Scientist: The target is the flagellar transcriptional regulator FlhC from Trinickia: MKPSAANAAKKSVAEDAQQVLRAIELIELGARMQVLETELTLPRERMIRLYHELKGKAPPRGLLPSSADWYMTWLANIHSSLFYNAYLFMRHDAGETHLDALTKAYRVYVEHCRTAGAERLLDLTRAWTLVRFFGADIVQMAPCSRCRGKFVAYKYDLCDGMVCGACCPPPRAGKTSKAAAARAAETPEIA

The starting nanobody, numbered sequentially like the target, is: QVQLVESGGGLVQAGGSLRLACIASGRNVFLMSTAWFRQAPGKEREFVAAILFFINVTYYGESVKGRFTISRDNAKNTVYLQMNRLKPEDTAVYFCAARHFTIDYVDKPEQYGFWGQGTQVTVSS

Here is the predicted structure of the unmutated complex.
Amino acid sequence: MKPSAANAAKKSVAEDAQQVLRAIELIELGARMQVLETELTLPRERMIRLYHELKGKAPPRGLLPSSADWYMTWLANIHSSLFYNAYLFMRHDAGETHLDALTKAYRVYVEHCRTAGAERLLDLTRAWTLVRFFGADIVQMAPCSRCRGKFVAYKYDLCDGMVCGACCPPPRAGKTSKAAAARAAETPEIA
Amino acid sequence: QVQLVESGGGLVQAGGSLRLACIASGRNVFLMSTAWFRQAPGKEREFVAAILFFINVTYYGESVKGRFTISRDNAKNTVYLQMNRLKPEDTAVYFCAARHFTIDYVDKPEQYGFWGQGTQVTVSS
Repeated sequence: MKPSAANAAKKSVAEDAQQVLRAIELIELGARMQVLETELTLPRERMIRLYHELKGKAPPRGLLPSSADWYMTWLANIHSSLFYNAYLFMRHDAGETHLDALTKAYRVYVEHCRTAGAERLLDLTRAWTLVRFFGADIVQMAPCSRCRGKFVAYKYDLCDGMVCGACCPPPRAGKTSKAAAARAAETPEIA
Repeated sequence: QVQLVESGGGLVQAGGSLRLACIASGRNVFLMSTAWFRQAPGKEREFVAAILFFINVTYYGESVKGRFTISRDNAKNTVYLQMNRLKPEDTAVYFCAARHFTIDYVDKPEQYGFWGQGTQVTVSS
């Protein structure tokens, strides 16, 4: 067995156990392997075994979101704005670490969707990727000109006159389409 | 569009209690953070209390801390302000205010886009 140089260093039993517990939590929340590999120091093969133990199947394959465009679509923007405001609260007001803030904010988001009867559009991997887009200065929180609430926008958008998705439904939903109006009435916007 | 309606104001003797309600109607009202402000004649608007969106974290102005309690009933889309041990200095028009998502700068009136019409609270000695 040839562990990496970092894995061959002295290991704390307590630190290793904490990493395993964190991996369990992330897997149960639906994290993809890329999240685990980025956030944890456990060997990849150990994380794959743990995934099999917990889910009974191989970790899902798939690409991470590569652009911020999805987060700008109407319902995704509402869900992303809700999640990220909760994340900011956990990071700054509650003083949580990045990973604790991520998981706590995501749990709050999921519970709100459940309580509101809304479909969860944001999976954990998308929530995690959004935090990375903020860290890379690709997106910002912009003030809504109607409600003054802060929502997810591109970093270099001009903020004057911007309206959040909660205040401004898509043009077709507000104008004519019976199907668009039915979707808006049947699917609560996160609430 | 979102509408906020305050109720529960009135005349009360010093030391008494009142409960204000802010009832929200419209789209996506479950996404709102809500605050109470008050304004006495000839004075600037003063922050009273706020409750954060879906997290039951509350903030209070220093002059009301320990006497007032803000709470939320999500089933009724209503935010309450319980005002105990009222003083003549609490006499003011009380306004509820709201915005979507947002949790920072809770005490700044310019950070809120939705406002109610206000309800008068008068505390007599």

All structures and binding outcomes here are computed predictions, not measurements.

The first step pairs Y59D with G113S. The binder's Tyr59, in CDR2, hydrogen-bonds to target Asp93, and Gly113, in CDR3, makes a backbone hydrogen bond with target Cys147. How would these edits change engagement?

Colleague: They greatly weaken predicted engagement, leaving no reliable docking. Aspartate might repel Asp93, or serine might crowd the backbone pairing.

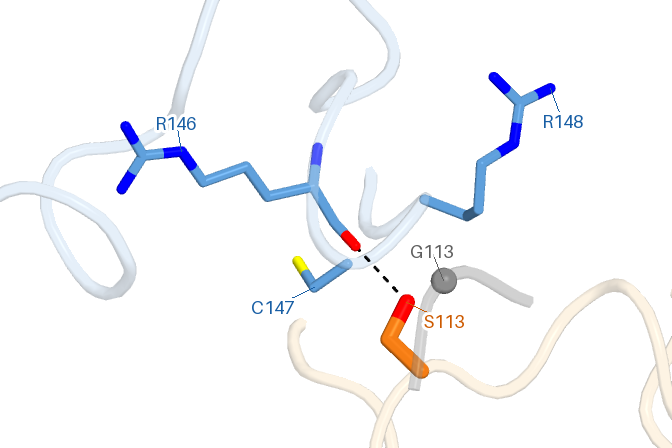
G113S beside target Arg146, Cys147 and Arg148, with the old side chain gray, the new one orange and target residues blue. Throughout, dashed lines are the polar contacts of just the one model drawn; some don't hold up in repeat predictions, and the text doesn't count them.

Scientist: Next come F54W, T102A and G113I. Phe54, in CDR2, contacts target Leu82, Ala86, Val108 and His112. Thr102, in CDR3, contacts target Gly149 and hydrogen-bonds to the Lys150 backbone. Gly113 pairs with Cys147. Does binding go down?

Colleague: Yes, predicted binding falls sharply. Trp54 loses Val108, Ala102 holds no lasting contact, and Ile113 rests against target Arg146 and Cys147 without the backbone bond. The added bulk may fit poorly, but no single edit can be blamed.

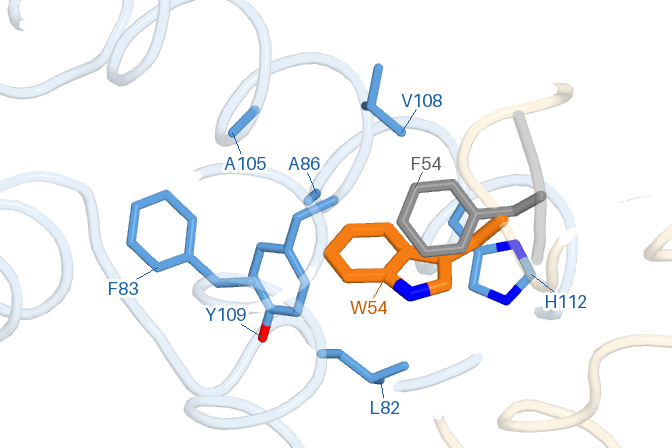
F54W with target Leu82, Ala86, Val108 and His112.

Scientist: His100, in CDR3, lies against target Cys147, Ala166 and Cys167. Any binding penalty from H100I?

Colleague: Yes, a large predicted penalty. Ile100 keeps only Cys147 and Ala166, while binder Arg27 and Leu31 lose target Glu189 and Ile190. Branching close to the backbone may be awkward here.

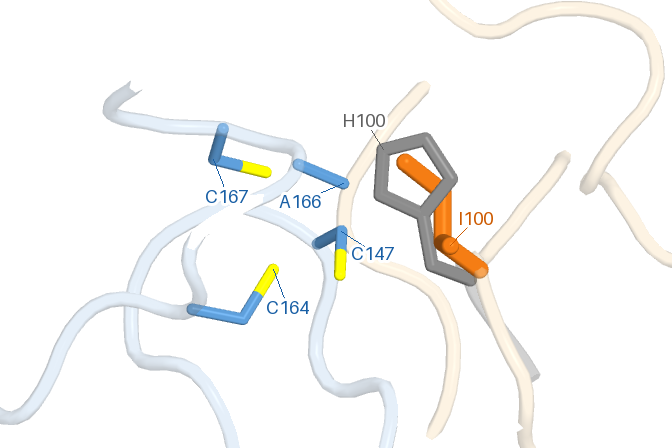
H100I with target Cys147, Cys164, Ala166 and Cys167.

Scientist: Starting from that same histidine and its three partners, is H100M a gain or a loss?

Colleague: A predicted gain, so this becomes the parent sequence. Met100 has the same partners as isoleucine, and the same Arg27 and Leu31 contacts disappear, so those losses don't explain the difference. Flexible, unbranched methionine may fit more easily. Binder Phe101 also trades target Phe151 for Asn85, and Phe114 reaches Cys167.

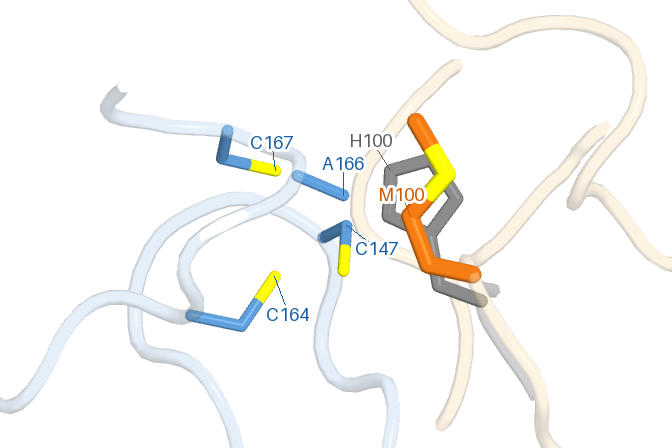
H100M with target Cys147, Cys164, Ala166 and Cys167.

Scientist: Arg27, in CDR1, now only grazes target Pro169, and Gly113 still pairs with Cys147. Do R27Q and G113Q disrupt association?

Colleague: Yes, predicted association is severely disrupted, with no dependable bound arrangement. Arg27 has little contact to lose, so I suspect crowding at position 113, though the edits aren't separated.

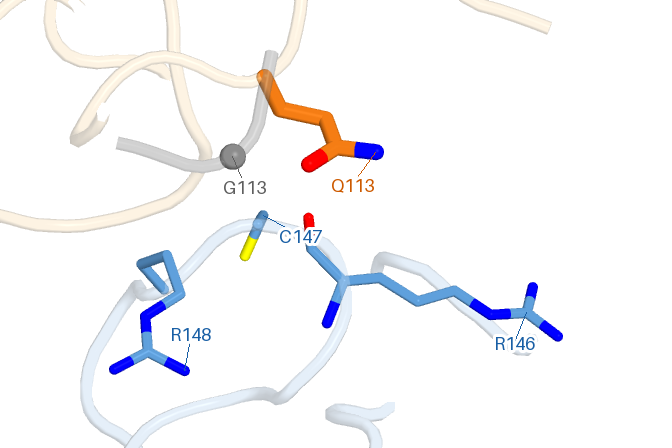
G113Q beside target Arg146, Cys147 and Arg148.

Scientist: Leu31, in CDR1, now contacts target Ile78 and Leu82. Arg99, in CDR3, brushes target Cys147, Arg148 and Gly149. How would L31N with R99Y change engagement?

Colleague: Predicted engagement is much weaker, and no convincing complex emerges. Polar asparagine may suit the hydrophobic patch poorly, or tyrosine's rigid ring may disturb CDR3.

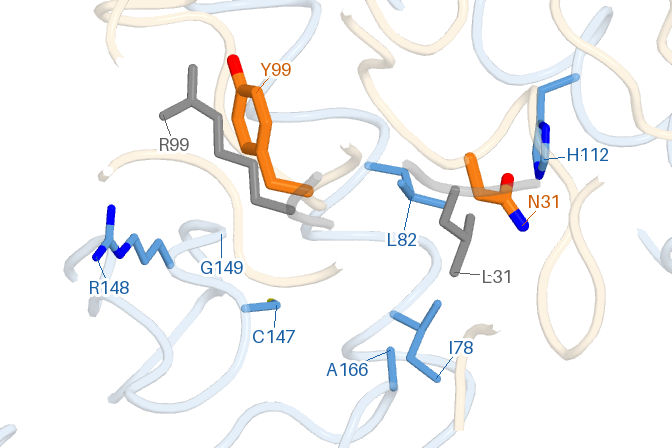
L31N and R99Y with target Ile78, Leu82, Cys147, Arg148 and Gly149.

Scientist: Now M100H, T102G and F114L, all in CDR3. Met100 contacts target Cys147 and Ala166, Thr102 bonds to the Lys150 backbone, and Phe114 contacts Cys147 and Cys167. Does binding drop?

Colleague: No, predicted binding rises, and all three edits enter the parent sequence. His100 touches Cys147, Cys164, Ala166 and Cys167, Leu114 keeps Cys147, and Phe101 regains target Phe151. Gly102 has no persistent contact, and Tyr59 loses its bond to Asp93. Glycine's flexibility might help the loop settle, but the credit belongs to the combination.

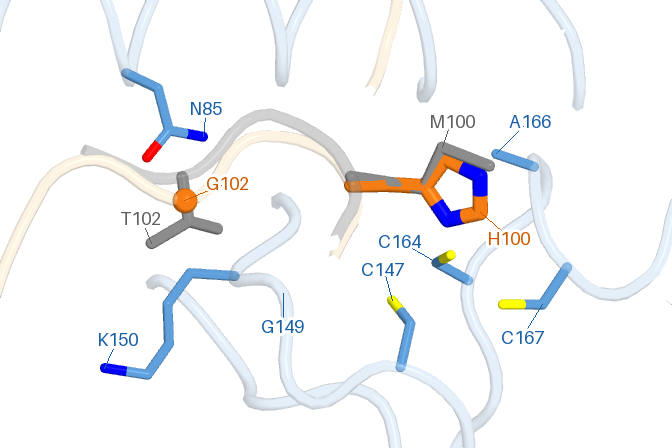
M100H and T102G with target Cys147, Lys150, Cys164, Ala166 and Cys167.

Scientist: Gly113 retains its backbone bond with target Cys147. Any penalty from G113A alone?

Colleague: Yes, a heavy one in the predictions. Ala113 touches Cys147, but the hydrogen bond is gone. Even a methyl group seems to prevent the close backbone approach, which fits the results with serine, isoleucine and glutamine.

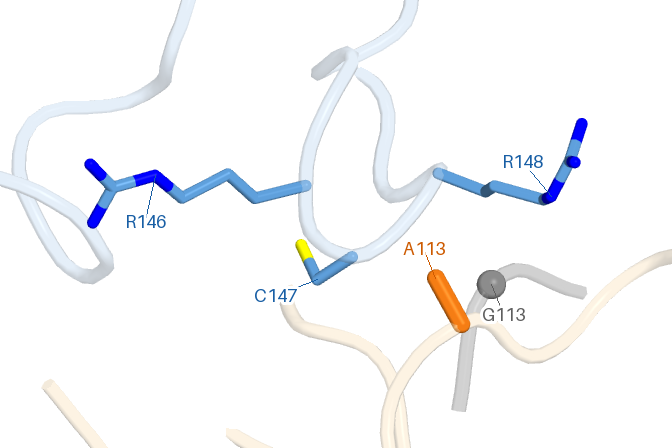
G113A beside target Arg146, Cys147 and Arg148.

Scientist: Neighboring Tyr112 of the binder only skims target Cys147 and Arg148. Is Y112E a gain or a loss?

Colleague: A large predicted loss, despite the opposite charges. Glu112 merely grazes Arg148, and Phe101 loses Phe151 and its backbone bond to target Asn85. Tyrosine may support CDR3's shape.

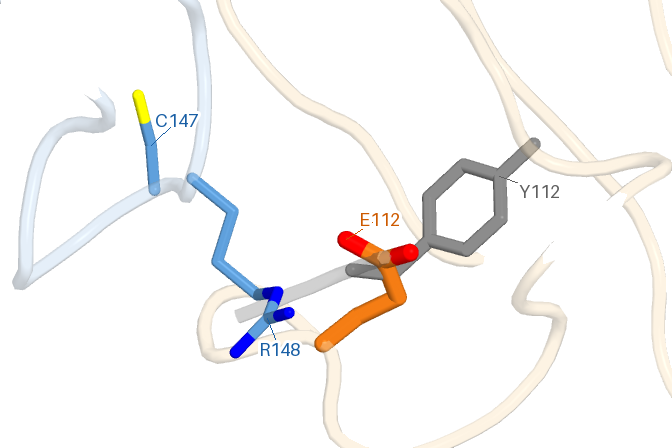
Y112E near target Cys147 and Arg148.

Scientist: In CDR1, Phe30 contacts target His112 and Ala116, its backbone also bonding to His112. Leu31 contacts Ile78 and Leu82. Do F30T and L31Y disrupt association?

Colleague: Yes, predicted association suffers. Thr30 keeps only the backbone bond, while Tyr31 retains both partners and adds His112. That addition may not repay the loss of phenylalanine's hydrophobic surface, or tyrosine may itself fit poorly.

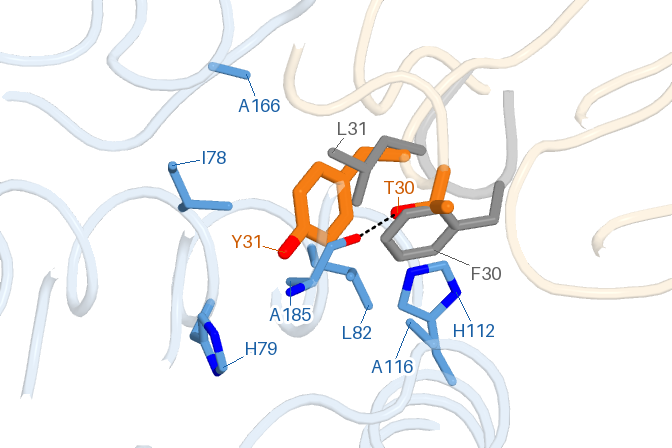
F30T and L31Y with target Ile78, Leu82, His112 and Ala116.

Scientist: How would L31I alone change engagement, given leucine's contacts with target Ile78 and Leu82?

Colleague: It weakens predicted engagement. Ile31 makes no consistent contact, the binder repositions, and Phe30 loses Ala116 and its bond to His112. Leucine's shape seems to matter as well as its hydrophobicity.

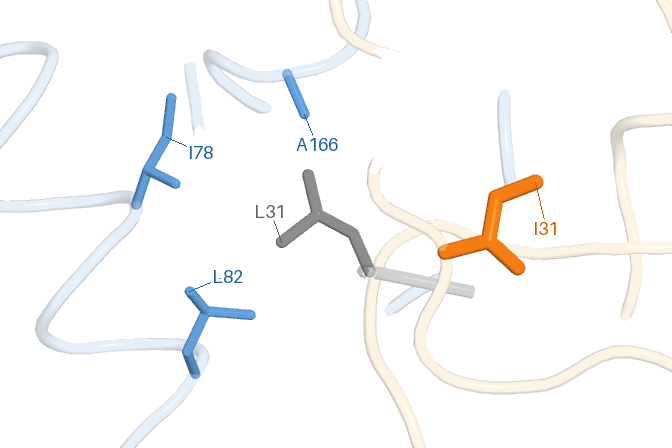
L31I near target Ile78, Leu82 and Ala166.

Scientist: Phe101, in CDR3, contacts target Ile78, Ser81, Leu82, Asn85, Phe151 and Cys164, with a backbone bond to Asn85. Does binding go down after F101N?

Colleague: Yes, steeply, according to the predictions. Asn101 hydrogen-bonds to Asn85 and touches Ser81 but loses the other four. A small polar side chain probably cannot fill this largely hydrophobic pocket.

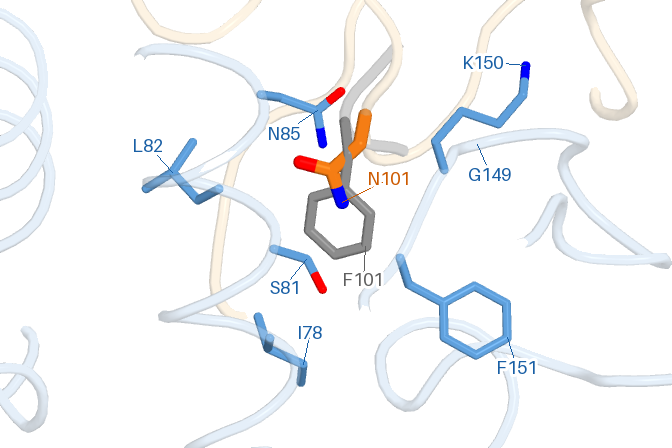
F101N with target Ile78, Ser81, Leu82, Asn85 and Phe151.

Scientist: Back to binder Tyr112 and its light contact with target Cys147 and Arg148. Any penalty from Y112F?

Colleague: Yes, a predicted penalty, though smaller than glutamate's. Phe112 skims the same residues, so direct contacts don't explain it. Both replacements cost Phe101 its backbone bond to Asn85, suggesting that the ring and hydroxyl help organize the loop.

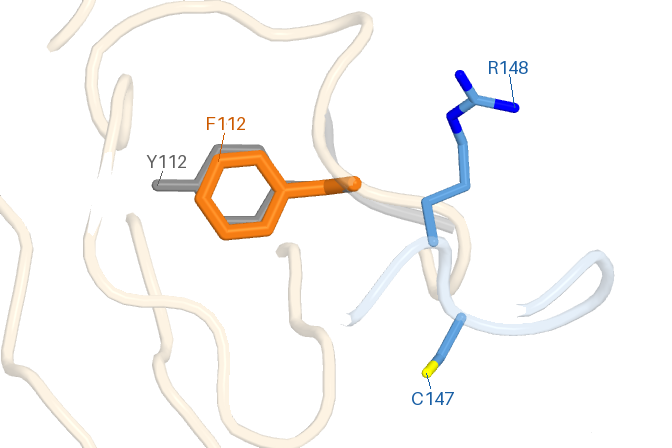
Y112F near target Cys147 and Arg148.

Scientist: Phe54 now contacts target Ala86, Phe89 and Val108, and Ile103, in CDR3, contacts target Asn85, Leu88 and Phe89. Is F54I with I103V a gain or a loss?

Colleague: A predicted gain, and both join the parent sequence. Ile54 meets Leu82, Val108 and His112, while Val103 keeps Asn85 and Phe89. Binder Phe30 moves onto Leu82, and Met32 reaches Asn85. Smaller hydrophobic side chains may seat better against the helices, though either edit could be responsible.

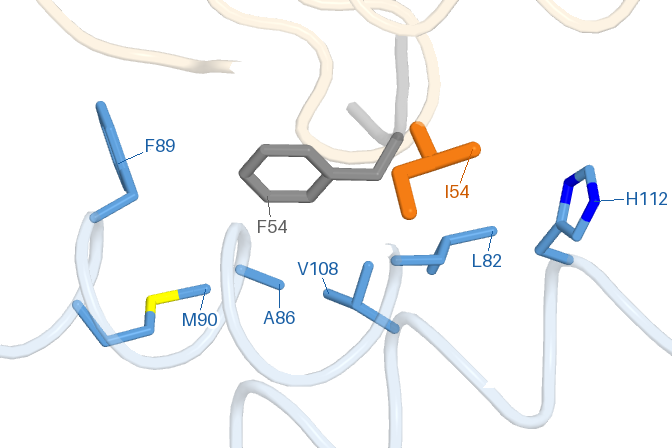
F54I with target Leu82, Ala86, Phe89, Val108 and His112.

Scientist: In CDR2, Phe53 just brushes target His112, while Ile54 contacts Leu82, Val108 and His112. Do F53I and I54L disrupt association?

Colleague: Yes, predicted association is badly disrupted. Ile53 contacts His112 and Leu54 keeps all three partners, so their contacts offer little explanation. Phe30 loses Leu82 and Met32 loses Asn85, hinting that the altered shapes unsettle neighboring CDR1.

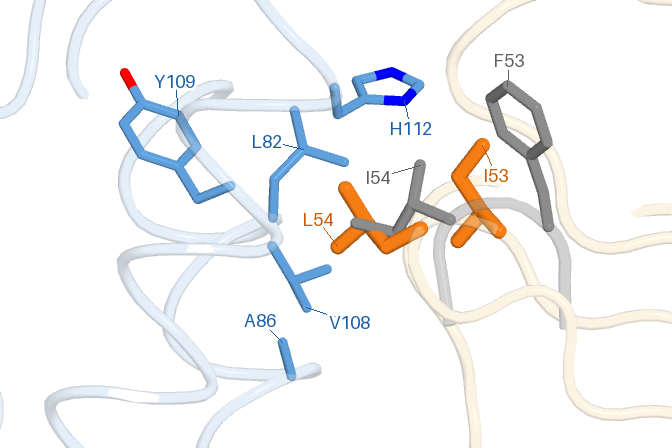
F53I and I54L with target Leu82, Val108 and His112.

Scientist: Also in CDR2, Ile55 contacts target Ala86 and Phe89, and Val57 contacts Phe89. How would I55L with V57E change engagement?

Colleague: They weaken predicted engagement. The binder sits differently, Leu55 moves to Val108, and Ile54 loses Leu82. Glu57 still touches Phe89, but a charged side chain may be a poor partner for that ring. Either edit could contribute.

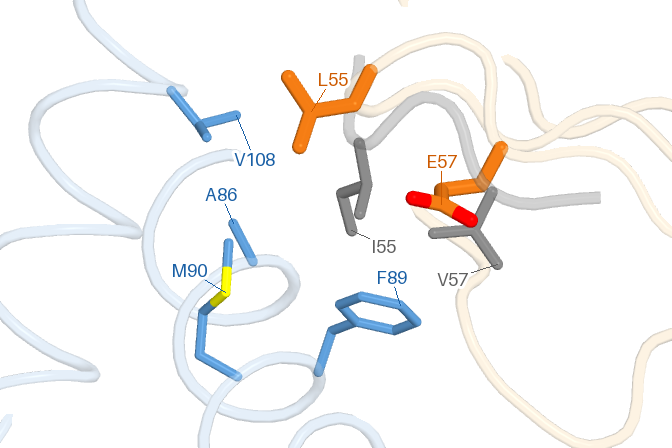
I55L and V57E with target Ala86, Phe89 and Val108.

Scientist: Which design is best overall?

Colleague: The parent sequence carrying F54I, T102G, I103V and F114L, with His100 restored. Its predicted binding is far better than the start's, and its modeled interface is confident: QVQLVESGGGLVQAGGSLRLACIASGRNVFLMSTAWFRQAPGKEREFVAAILFIINVTYYGESVKGRFTISRDNAKNTVYLQMNRLKPEDTAVYFCAARHFGVDYVDKPEQYGLWGQGTQVTVSS

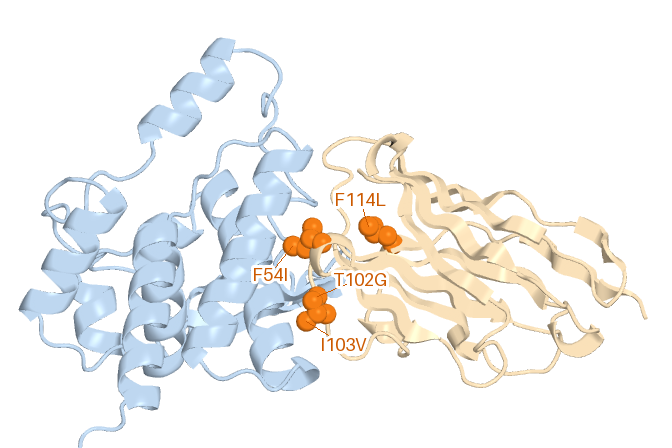
The final complex, with the target pale blue, the binder pale orange and side chains differing from the start as orange spheres.

Scientist: What does this target want from a binder?

Colleague: The predictions favor hydrophobic coverage of its helices and a close backbone pairing with its Cys147 loop. Two CDR3 positions stand out: aromatic Phe101, filling the pocket around target Ile78, Leu82 and Phe151, and Gly113, leaving room for the backbone bond. Histidine or methionine at binder position 100 suits the surface at Cys147 and Ala166, while Gln111 hydrogen-bonds to target Lys150.

On the helices, the favored design sets Phe30 and Ile54 against target Leu82 and His112, and surrounds target Phe89 with aliphatic Leu52, Ile55, Val57 and Val103. Gly102, whose backbone bonds to target Asn85, and Leu114, against Cys147, are favored as part of a combination.

The predictions argue against any side chain at binder position 113, a small polar one at 101, or isoleucine at 100. They also favor keeping Leu31 and Tyr112, where even conservative replacements lower predicted binding.